Biochemist: The target is a DUF1508 domain-containing protein from Amycolatopsis: MSTNTNHNAPAGTWEPEVPTEDGYAVWSFSTEYDGSENYYAEVEATKDGWFTWTVGEAFPGGRLLAENDAPTLEKAQQHAERRFAQEVNQ

The starting binder is an antibody Fv: VH: EVKLEESGGGLVQAGGSMKLSCVASGFTFKKYYMNWVRQSPEKGLEWVAEIRTKSNGGATHYAESVKGRFSISRDDSRSTVYLQMNNLRAEDTGIYYCTRWISGLLPRFDYWGQGTSVTVSS VL: DIVLTQSPASLAVSPGQRATISCRPSESLDSNSSLFMNWFQQKPGQPPKLLIYAAKRRASGVPARFTGSGSGTDFSLNIHPMEEDDIAMYFCQQLLKYPLTFGGGTKLEIK

A model of the two together, with the target as the first chain:
């Protein structure tokens, strides 16, 4: 589910990952779209009850493309999905 | 269960050629970057080559010591990665492993094959 | 190229005691809020086995007696308590940039 000009987040699922060493939850985004494997999107719960989302390139020397906090898991995931979709489409 | 099985090694004269294969099973092969790493007593573990997915243009990267002589390729329909080795030298002697790349914030080589032995005689 | 200097090259440790292996990269491996250092165990006749990734995270099935630590240009692998099953070669690896490189290895033996 991809558009050529203003892409919404690709259809996919958030899967739990191994928690951080300090026990905070981590989720990763998984999707079937071609090219999605060249990027990653993750969310990590933080000590203060917020959530940090990240999007980056999935290869050695790859760049961190975006990182920010959000007050809820749902918001963090939405931000990550939106940025992930932008990268997959461009 | 993820499995990687290398083959094609053996004894070869310096200046000769050899092609290694690695057959993968237990995962969706076309969605993963694949790498070759070799090991010798003299140089230890040495990364050799990487091939990315077709969706990333099938991009390849090589260690400087093998550029122009080695070629990595993949056949997604056979879940197989190859290493064509030309103009072999004594320093290419070693055990050659294929390994699977895991991307993300926490990248890693999570599964390795058993290795195939390559001996280059002078 | 990022050079990884492992020390010691060989270490003998009595069962129950602590083994400490150092890895010092020629440049910092901290990037994107992550640590691009992995550790491998290799027993005779076997391929390398991933022990630690992201400097400090144990791979699936790895016992808690294996602990990774450090950042920047100074990393270590600790094994405590040492067991006979831990006799192996140990390698560090950086994944920050091409070419991917490994340390020279540390042979861990029973004293």
């Amino acid at each position: 589910m991809s558009t050529n000009t203003n892409h919404n987040a690709p259809a996919g699922t958030w899967e739990p990952e191994v928690p951080t060493e300090d026990g905070y939850a981590v989720w990763s985004f998984s999707t079937e779209y071609d090219g999605s494997e060249n990027y990653y999107a993750e969310v990590e719960a933080t000590k203060d009850g917020w959530f940090t989302w990240t999007v980056g390139e999935a290869f050695p020397g790859g760049r961190l493309l975006a990182e920010n906090d959000a007050p809820t898991l749902e918001k963090a995931q939405q931000h990550a999905e939106r940025r992930f979709a932008q990268e997959v489409n461009q | 269960e993820v499995k990687l099985e290398e083959s094609g090694g053996g004894l070869v004269q310096a200046g000769g050629s050899m092609k290694l294969s690695c057959v993968a099973s237990g995962f969706t092969f076309k969605k993963y970057y694949m790498n070759w790493v070799r090991q010798s007593p003299e140089k230890g573990l040495e990364w050799v080559a990487e091939i990315r997915t077709k969706s990333n243009g099938g991009a390849t990267h090589y260690a400087e010591s093998v550029k122009g002589r080695f070629s990595i390729s993949r056949d997604d329909s056979r879940s197989t990665v190859y290493l064509q080795m030309n103009n072999l030298r004594a320093e290419d002697t070693g055990i050659y492993y294929c390994t699977r790349w895991i991307s993300g914030l926490l990248p890693r080589f999570d599964y390795w094959g058993q290795g195939t032995s390559v001996t280059v005689s002078s | 190229d990022i050079v990884l200097t492992q020390s010691p090259a060989s270490l003998a440790v009595s069962p129950g005691q602590r083994a400490t292996i150092s890895c010092r990269p020629s440049e910092s491996l901290d990037s994107n809020s992550s640590l691009f250092m992995n550790w491998f165990q290799q027993k005779p006749g076997q391929p390398p086995k991933l022990l630690i990734y992201a400097a400090k995270r144990r791979a699936s099935g790895v016992p808690a007696r294996f602990t990774g630590s450090g950042s920047g240009t100074d990393f270590s692998l600790n094994i405590h308590p040492m067991e006979e099953d831990d006799i192996a070669m140990y390698f560090c690896q950086q994944l920050l940039k091409y070419p991917l490189t490994f340390g020279g290895g540390t042979k861990l033996e029973i004293k």

How does it sit, numbering sequentially along the heavy chain (HC), light chain (LC) and target?

Structural biologist: Every structure and binding outcome here is computed, and none is measured. HC CDR-H1 and CDR-H2 meet the target's helical Glu37 and Asn38, while CDR-H3 reaches Tyr40 on a strand. Both chains gather around the target loop from Ala58 to Gly61. This design is our first template, the running best on which mutations are made.

Biochemist: The first step combines HC Tyr33Asp, Arg52Ile and Leu105His. The tyrosine and arginine rest against target Phe59, the leucine against Tyr40 and Thr54. What is the expected affinity change?

Structural biologist: A decrease, so the template stays. No reliable pose emerges, but putting polar groups where hydrophobic ones met the target's rings may be costly.

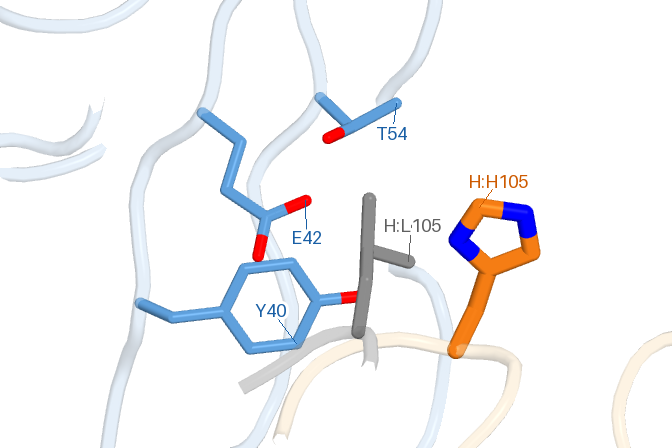
HC Leu105His beside target Tyr40, Glu42 and Thr54, with the old side chain gray, the new one orange and target residues blue. Dashes in these pictures mark polar contacts in a single prediction; the discussion ignores those that don't recur across predictions.

Biochemist: LC Arg57 grazes target Val18 through Glu21, LC Leu96 shares a backbone hydrogen bond with Gly61, and LC Tyr98 lies against Pro60. Suppose we introduce Arg57Asn, Leu96Ala and Tyr98Lys. What happens to binding?

Structural biologist: It is predicted to weaken. The placement is uncertain, though lysine plausibly lacks the flat face that tyrosine offers proline.

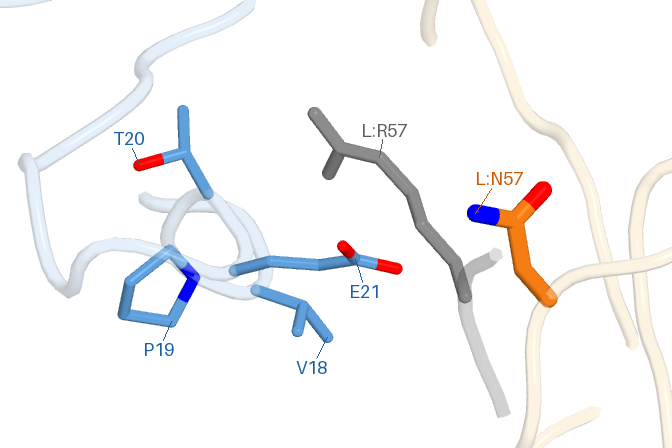
LC Arg57Asn near target Val18, Pro19, Thr20 and Glu21.

Biochemist: HC Arg52 contacts target Phe59, HC Trp101 covers Pro60 and hydrogen-bonds to the Ala58 backbone, and LC Lys97 brushes Gly61. Is HC Arg52Leu and Trp101Tyr with LC Lys97Ser beneficial, detrimental or neutral?

Structural biologist: Detrimental, by prediction. The new contacts are unresolved; changing two neighbours of the same target loop may loosen its fit.

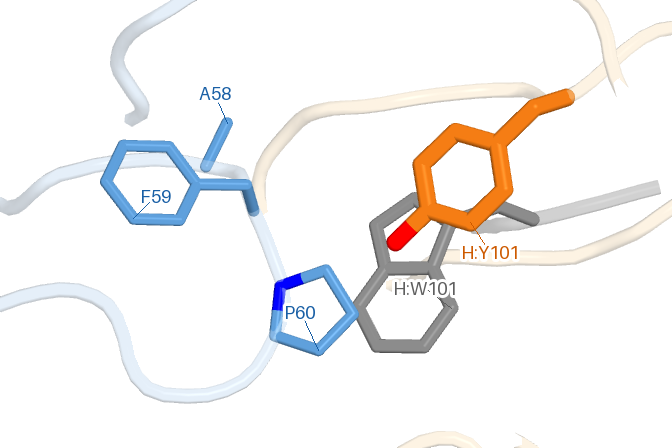
HC Trp101Tyr with target Ala58, Phe59 and Pro60.

Biochemist: Classify HC Glu50Pro and Leu105Asn with LC Tyr98Phe: enhancing, neutral or detrimental? The glutamate skims target Pro60, the leucine meets Tyr40 and Thr54, and the tyrosine leans on Pro60.

Structural biologist: Detrimental in the model, with no dependable pose. Proline could distort the binder's backbone, and asparagine gives up hydrophobic surface, but their effects cannot be separated.

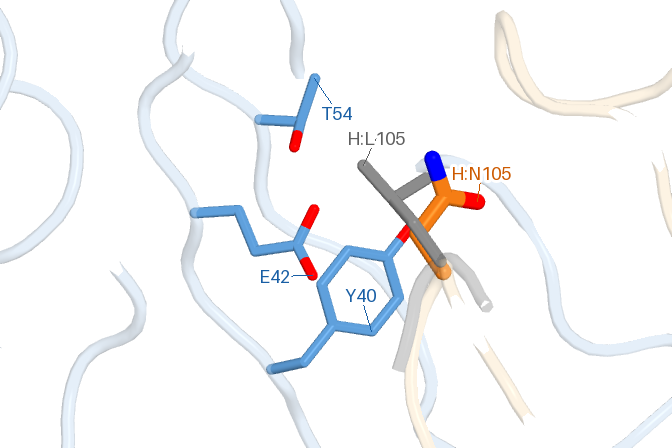
HC Leu105Asn with target Tyr40, Glu42 and Thr54.

Biochemist: HC Thr53 and Asn56 sit against target Glu37 and Asn38, respectively, and LC Arg57 borders Val18 through Glu21. Do HC Thr53Ser and Asn56Leu with LC Arg57Leu improve affinity?

Structural biologist: No, predicted affinity drops. The geometry is unclear, but leucine may be a poor partner for the amide of target Asn38.

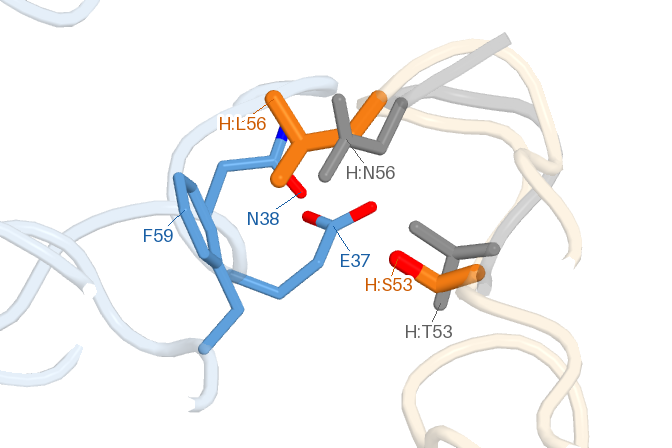
HC Asn56Leu and Thr53Ser laid onto the template's pose, near target Glu37, Asn38 and Phe59.

Biochemist: What change is expected from HC Arg52Val with LC Asn32Tyr and Tyr98Arg? The original arginine meets target Phe59 and the tyrosine Pro60, while the asparagine touches Leu64 and hydrogen-bonds to the Gly62 and Leu64 backbones.

Structural biologist: A decrease in computed affinity. No convincing complex forms, perhaps because contacts along that whole target stretch are disturbed together.

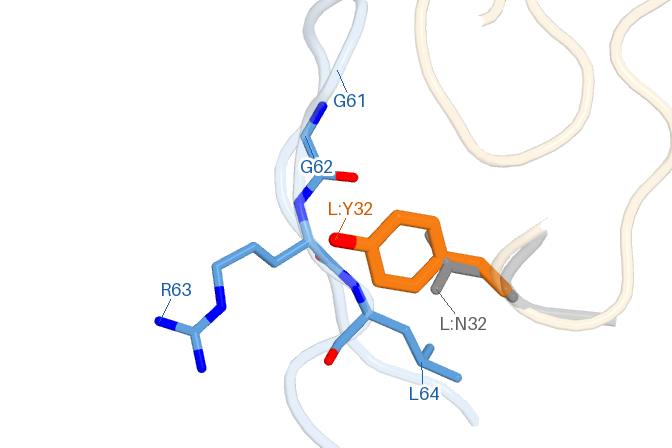
LC Asn32Tyr overlaid on the template's pose, near target Gly61 through Leu64.

Biochemist: HC Ser103 touches target Ala58, while LC Tyr98 and Leu100 both meet Pro60. Suppose we make HC Ser103Ala with LC Tyr98Gly and Leu100Tyr?

Structural biologist: Binding is expected to weaken. Without a trustworthy pose, I can only suggest that removing one ring and adding another elsewhere misshapes the seat for target Pro60.

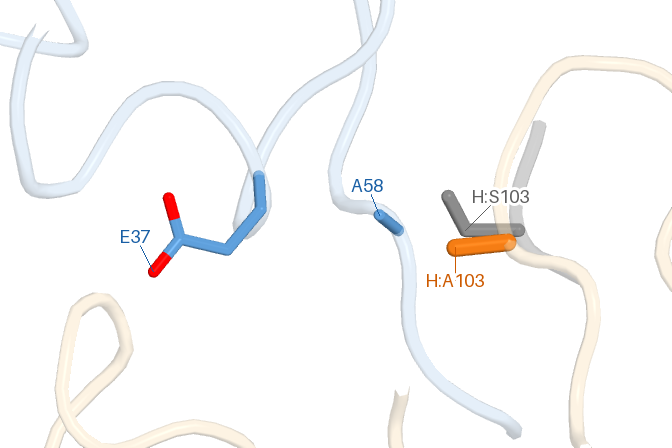
HC Ser103Ala placed on the template's pose, beside target Glu37 and Ala58.

Biochemist: Choose a label for HC Asn56Lys and Ser103Met with LC Asn32Val: beneficial, detrimental or neutral. The originals contact target Asn38, Ala58, and Gly62 with Leu64, respectively.

Structural biologist: Detrimental, as modelled, and the arrangement is uncertain. Valine cannot make side-chain hydrogen bonds, and the longer HC residues may crowd the interface.

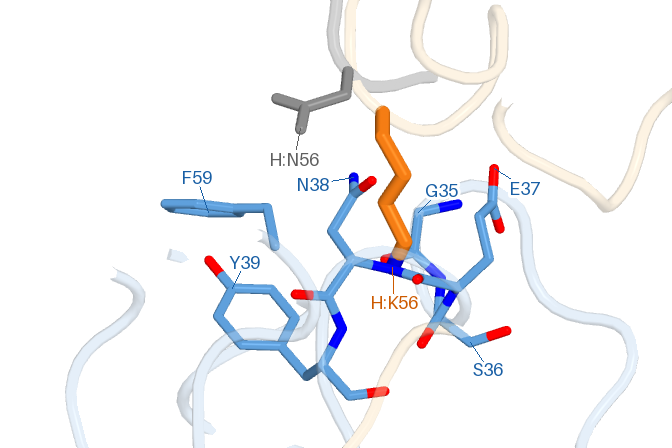
HC Asn56Lys laid onto the template's pose, near target Gly35 through Tyr39 and Phe59.

Biochemist: HC Arg52 rests on target Phe59, HC Ser103 on Ala58, and LC Lys56 on Glu21. How would you classify HC Arg52Tyr and Ser103His with LC Lys56Asn?

Structural biologist: Detrimental to predicted affinity. No clear pose explains it, though new rings by the loop or lost positive charge near target Glu21 could contribute.

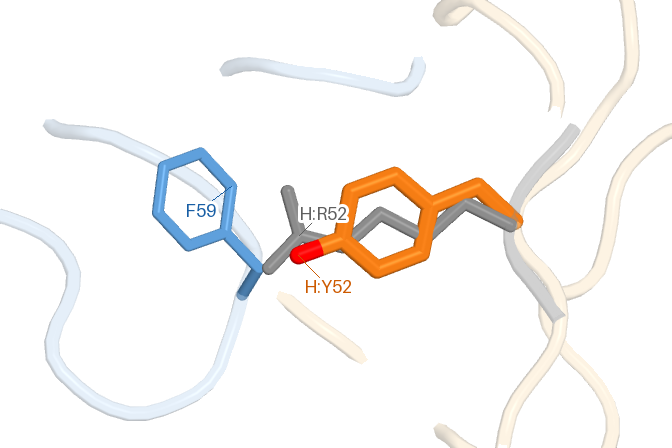
HC Arg52Tyr overlaid on the template's pose, beside target Phe59.

Biochemist: Do HC Gly104Glu and Leu105Ala with LC Arg57Asn improve affinity? The glycine just reaches target Tyr40, the leucine covers Tyr40 and Thr54, and the arginine skirts Val18 through Glu21.

Structural biologist: No, computed affinity falls. Contacts cannot be assigned, but alanine offers less packing, and glutamate may be unwelcome on this acidic surface.

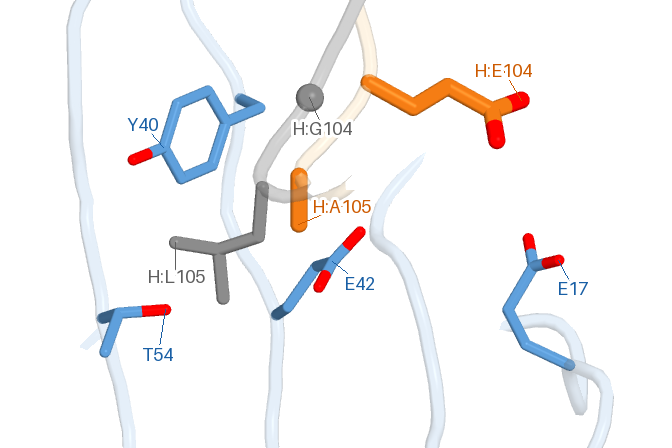
HC Leu105Ala and Gly104Glu placed on the template's pose, near target Glu17, Tyr40, Glu42 and Thr54.

Biochemist: HC Ser55 hydrogen-bonds with target Glu37 and Asn38. HC Gly104 brushes Tyr40, and LC framework Tyr53 brushes Val18. What is expected from HC Ser55Arg and Gly104Glu with LC Tyr53Ser?

Structural biologist: A decrease in predicted affinity, so the starting design remains the template. The pose is unsettled; arginine may be too long to reproduce serine's bonds.

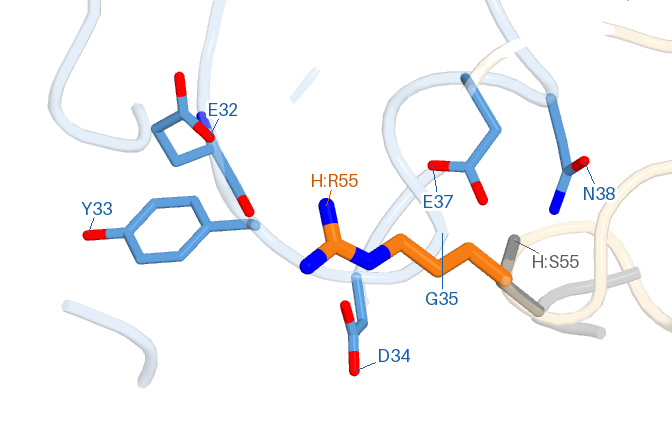
HC Ser55Arg laid onto the template's pose, near target Glu32, Asp34, Glu37 and Asn38.

Biochemist: Suppose we introduce HC Trp101Leu with LC Ser33Thr and Arg57Tyr. The tryptophan engages target Pro60 and the Ala58 backbone, the serine has no steady partner, and the arginine grazes Val18 through Glu21. What happens?

Structural biologist: Predicted binding improves greatly, and this becomes the template. LC Tyr57 lies against target Val18 and hydrogen-bonds to its backbone and to Glu17. LC Thr33 bonds to target Glu42, while HC Leu101 keeps the Pro60 contact without the Ala58 bond.

The pose also shifts. HC Lys31 gains a salt bridge to target Asp34 and a bond to the Glu32 backbone, and HC Arg52 trades Phe59 packing for a bond to the Pro60 backbone. Packing against target Ala58 and Thr54 is lost. The new LC contacts plausibly anchor a fit that the smaller leucine permits, but no mutation earns the credit alone.

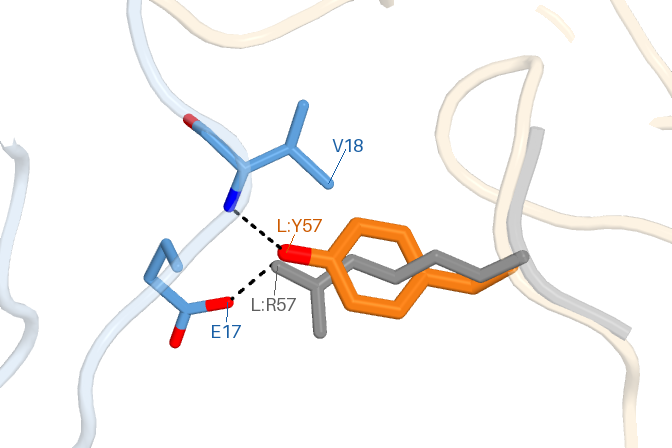
LC Arg57Tyr with target Glu17 and Val18, the old binder laid onto the new pose.

Biochemist: Now HC Leu106 skims target Glu17, HC Pro107 rests on Phe59, and LC Thr33 bonds to Glu42. Is HC Leu106Arg and Pro107Asp with LC Thr33His beneficial, detrimental or neutral?

Structural biologist: Detrimental in the prediction, so the template stands. HC Arg106 forms salt bridges with target Glu17 and Glu42, and HC Asp107 still meets Phe59, but LC His33 merely grazes Glu44. The pose moves, HC Lys31 switches its salt bridge to target Glu37, and HC Arg52 and Thr53 lose bonds to Pro60 and Asn38. The added salt bridges apparently cannot repay the lost hydrogen bonds and a charge placed against phenylalanine.

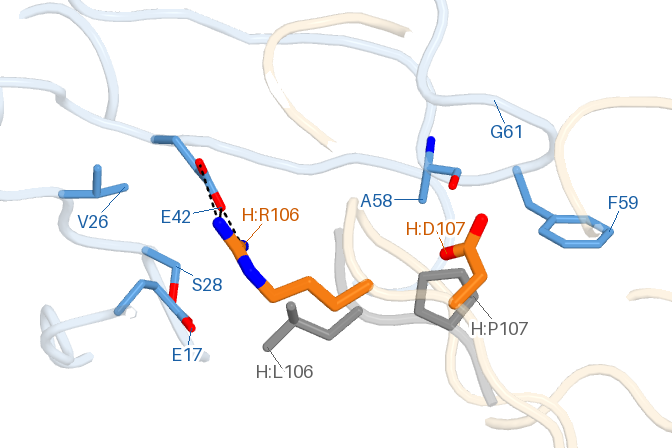
HC Leu106Arg and Pro107Asp with target residues including Glu17, Glu42 and Phe59.

Biochemist: Classify LC Asp30Pro, Leu95Ala and Leu96Phe. LC Asp30 lies near target Glu21, LC Leu95 lightly touches Phe59 and Pro60, and LC Leu96 meets Phe59 while bonding backbone to backbone with Gly61.

Structural biologist: Enhancing, as modelled, and all three enter the template. LC Pro30 has no steady contact, LC Ala95 and Phe96 keep their predecessors' partners, and HC Pro107 gains packing against target Pro60. Removing the aspartate probably eases charge repulsion, while phenylalanine may fit target Phe59 better. Their shares are unknown.

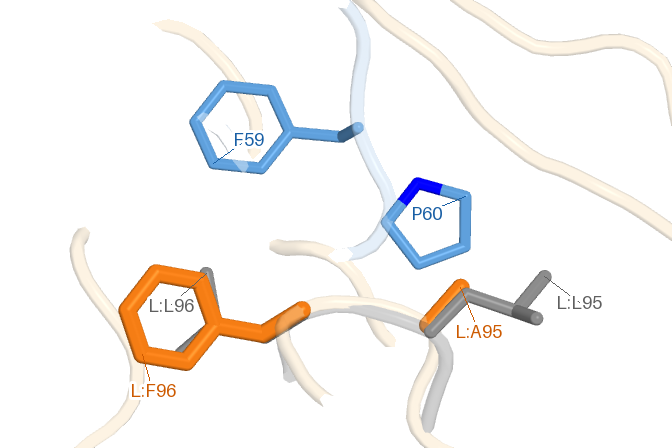
LC Leu96Phe and Leu95Ala with target Phe59 and Pro60.

Biochemist: HC Arg52 bonds to the target's Pro60 backbone, HC Leu101 rests on that proline, and LC Thr33 touches Val26 and bonds to Glu42. Do HC Arg52Val and Leu101Trp with LC Thr33Asn improve affinity?

Structural biologist: No, predicted affinity drops sharply, leaving no reliable pose. Valine cannot supply arginine's hydrogen bond, tryptophan may not suit the shifted fit, and asparagine lacks threonine's methyl group for packing.

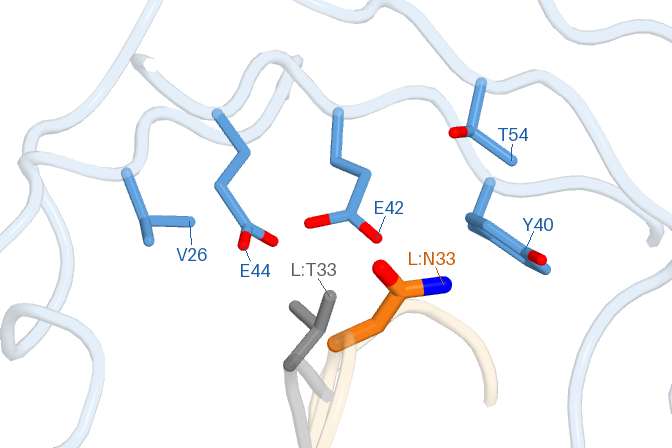
LC Thr33Asn overlaid on the template's pose, near target Val26, Tyr40, Glu42 and Glu44.

Biochemist: What is the expected change for HC Ser55Lys, Ser103Pro and Leu105Gln? HC Ser55 hydrogen-bonds to target Glu37 and Asn38, HC Ser103 to the Glu37 backbone, and HC Leu105 lies across Tyr40 and Glu42.

Structural biologist: A large decrease in computed affinity. HC Gln105 keeps its neighbours and adds a bond to target Glu42. However, HC Lys55 now rests on Asp34 and Gly35, and HC Pro103 touches Glu37 without bonding. HC Tyr33 also loses its hold on target Glu37, and HC Lys31 its Asp34 salt bridge. Unravelling this polar network probably outweighs the gain.

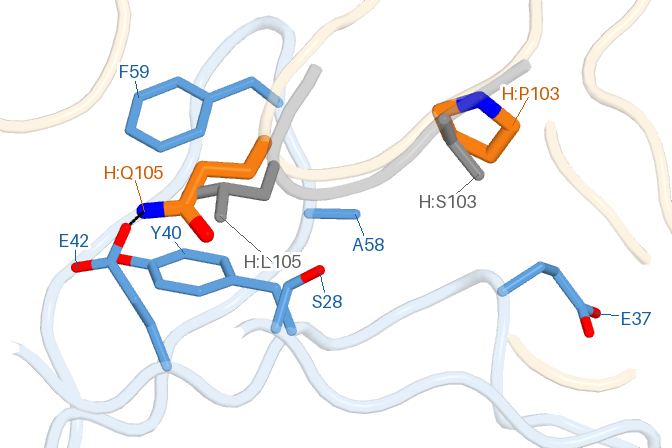
HC Leu105Gln and Ser103Pro with target residues including Glu37, Tyr40 and Glu42.

Biochemist: HC Tyr33 bonds to target Asn38 and the Glu37 backbone, HC Gly104 shares a backbone bond with Phe59, and LC Lys97 brushes Gly61. Suppose we make HC Tyr33Asn and Gly104Asp with LC Lys97Thr?

Structural biologist: Binding is predicted to weaken greatly. The new contacts are uncertain, but asparagine may fall short of tyrosine's partners, and aspartate adds bulk and charge where the backbones approach closely.

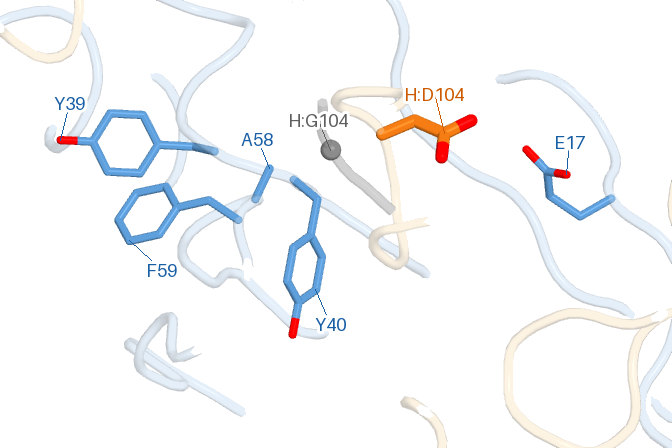
HC Gly104Asp near target Glu17, Tyr39, Tyr40, Ala58 and Phe59.

Biochemist: Choose a label for HC Ser55Gly with LC Asn32Ser and Tyr57Asp. The original serine bonds to target Glu37 and Asn38, the asparagine skims Thr20 and Glu44, and the tyrosine holds Glu17 and Val18.

Structural biologist: Detrimental, by prediction, so this step is also set aside. HC Gly55 scarcely reaches target Asn38, LC Ser32 stays peripheral, and LC Asp57 puts a negative charge near Glu17. HC Tyr33 loses its packing against target Glu37. Repulsion and lost hydrogen bonds are the likely costs.

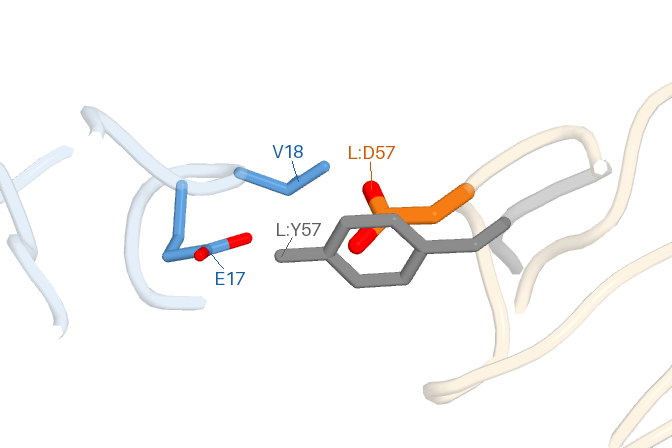
LC Tyr57Asp with target Glu17 and Val18.

Biochemist: Which design is best overall?

Structural biologist: The one carrying HC Trp101Leu and LC Asp30Pro, Ser33Thr, Arg57Tyr, Leu95Ala and Leu96Phe. It is predicted to bind far better than the start, with a confidently modelled interface: VH: EVKLEESGGGLVQAGGSMKLSCVASGFTFKKYYMNWVRQSPEKGLEWVAEIRTKSNGGATHYAESVKGRFSISRDDSRSTVYLQMNNLRAEDTGIYYCTRLISGLLPRFDYWGQGTSVTVSS VL: DIVLTQSPASLAVSPGQRATISCRPSESLPSNTSLFMNWFQQKPGQPPKLLIYAAKYRASGVPARFTGSGSGTDFSLNIHPMEEDDIAMYFCQQAFKYPLTFGGGTKLEIK

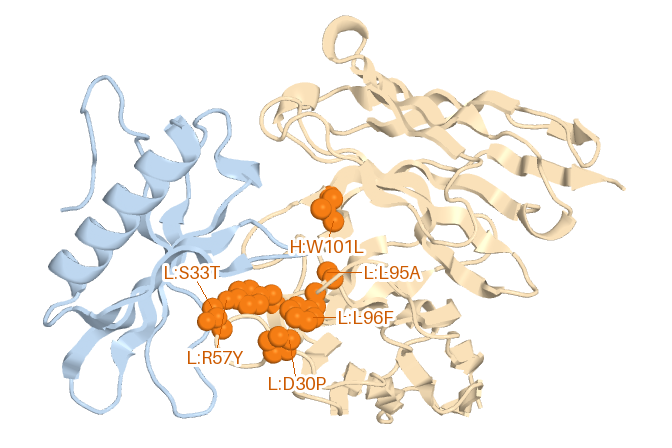
The final complex, with the target pale blue, the binder pale orange and side chains that differ from the start as orange spheres.

Biochemist: What does this target want from a binder?

Structural biologist: The predictions favor a hydrophobic cradle for target Phe59 and Pro60, built from HC Leu101 and Pro107 with LC Phe36, Phe96, Tyr98 and Leu100. HC Arg52 and Gly104 bond to that loop's backbone, and HC Leu105 covers target Tyr40. Around target Glu37 and Asn38, they favor neutral hydrogen-bonding side chains: HC Tyr33 and the compact Thr53, Ser55, Asn56 and Ser103. HC Lys31 supplies a positive charge for target Asp34, LC Thr33 a small hydroxyl-bearing side chain for Glu42, and LC Tyr57 a ring and hydroxyl for Val18 and Glu17.

Since the mutations come in groups, single-position lessons remain inferences. The predictions argue against acidic residues at LC 30, LC 57 and HC 104, long side chains at HC 55, and sacrificing established hydrogen bonds to add positive charge merely because the target is acidic.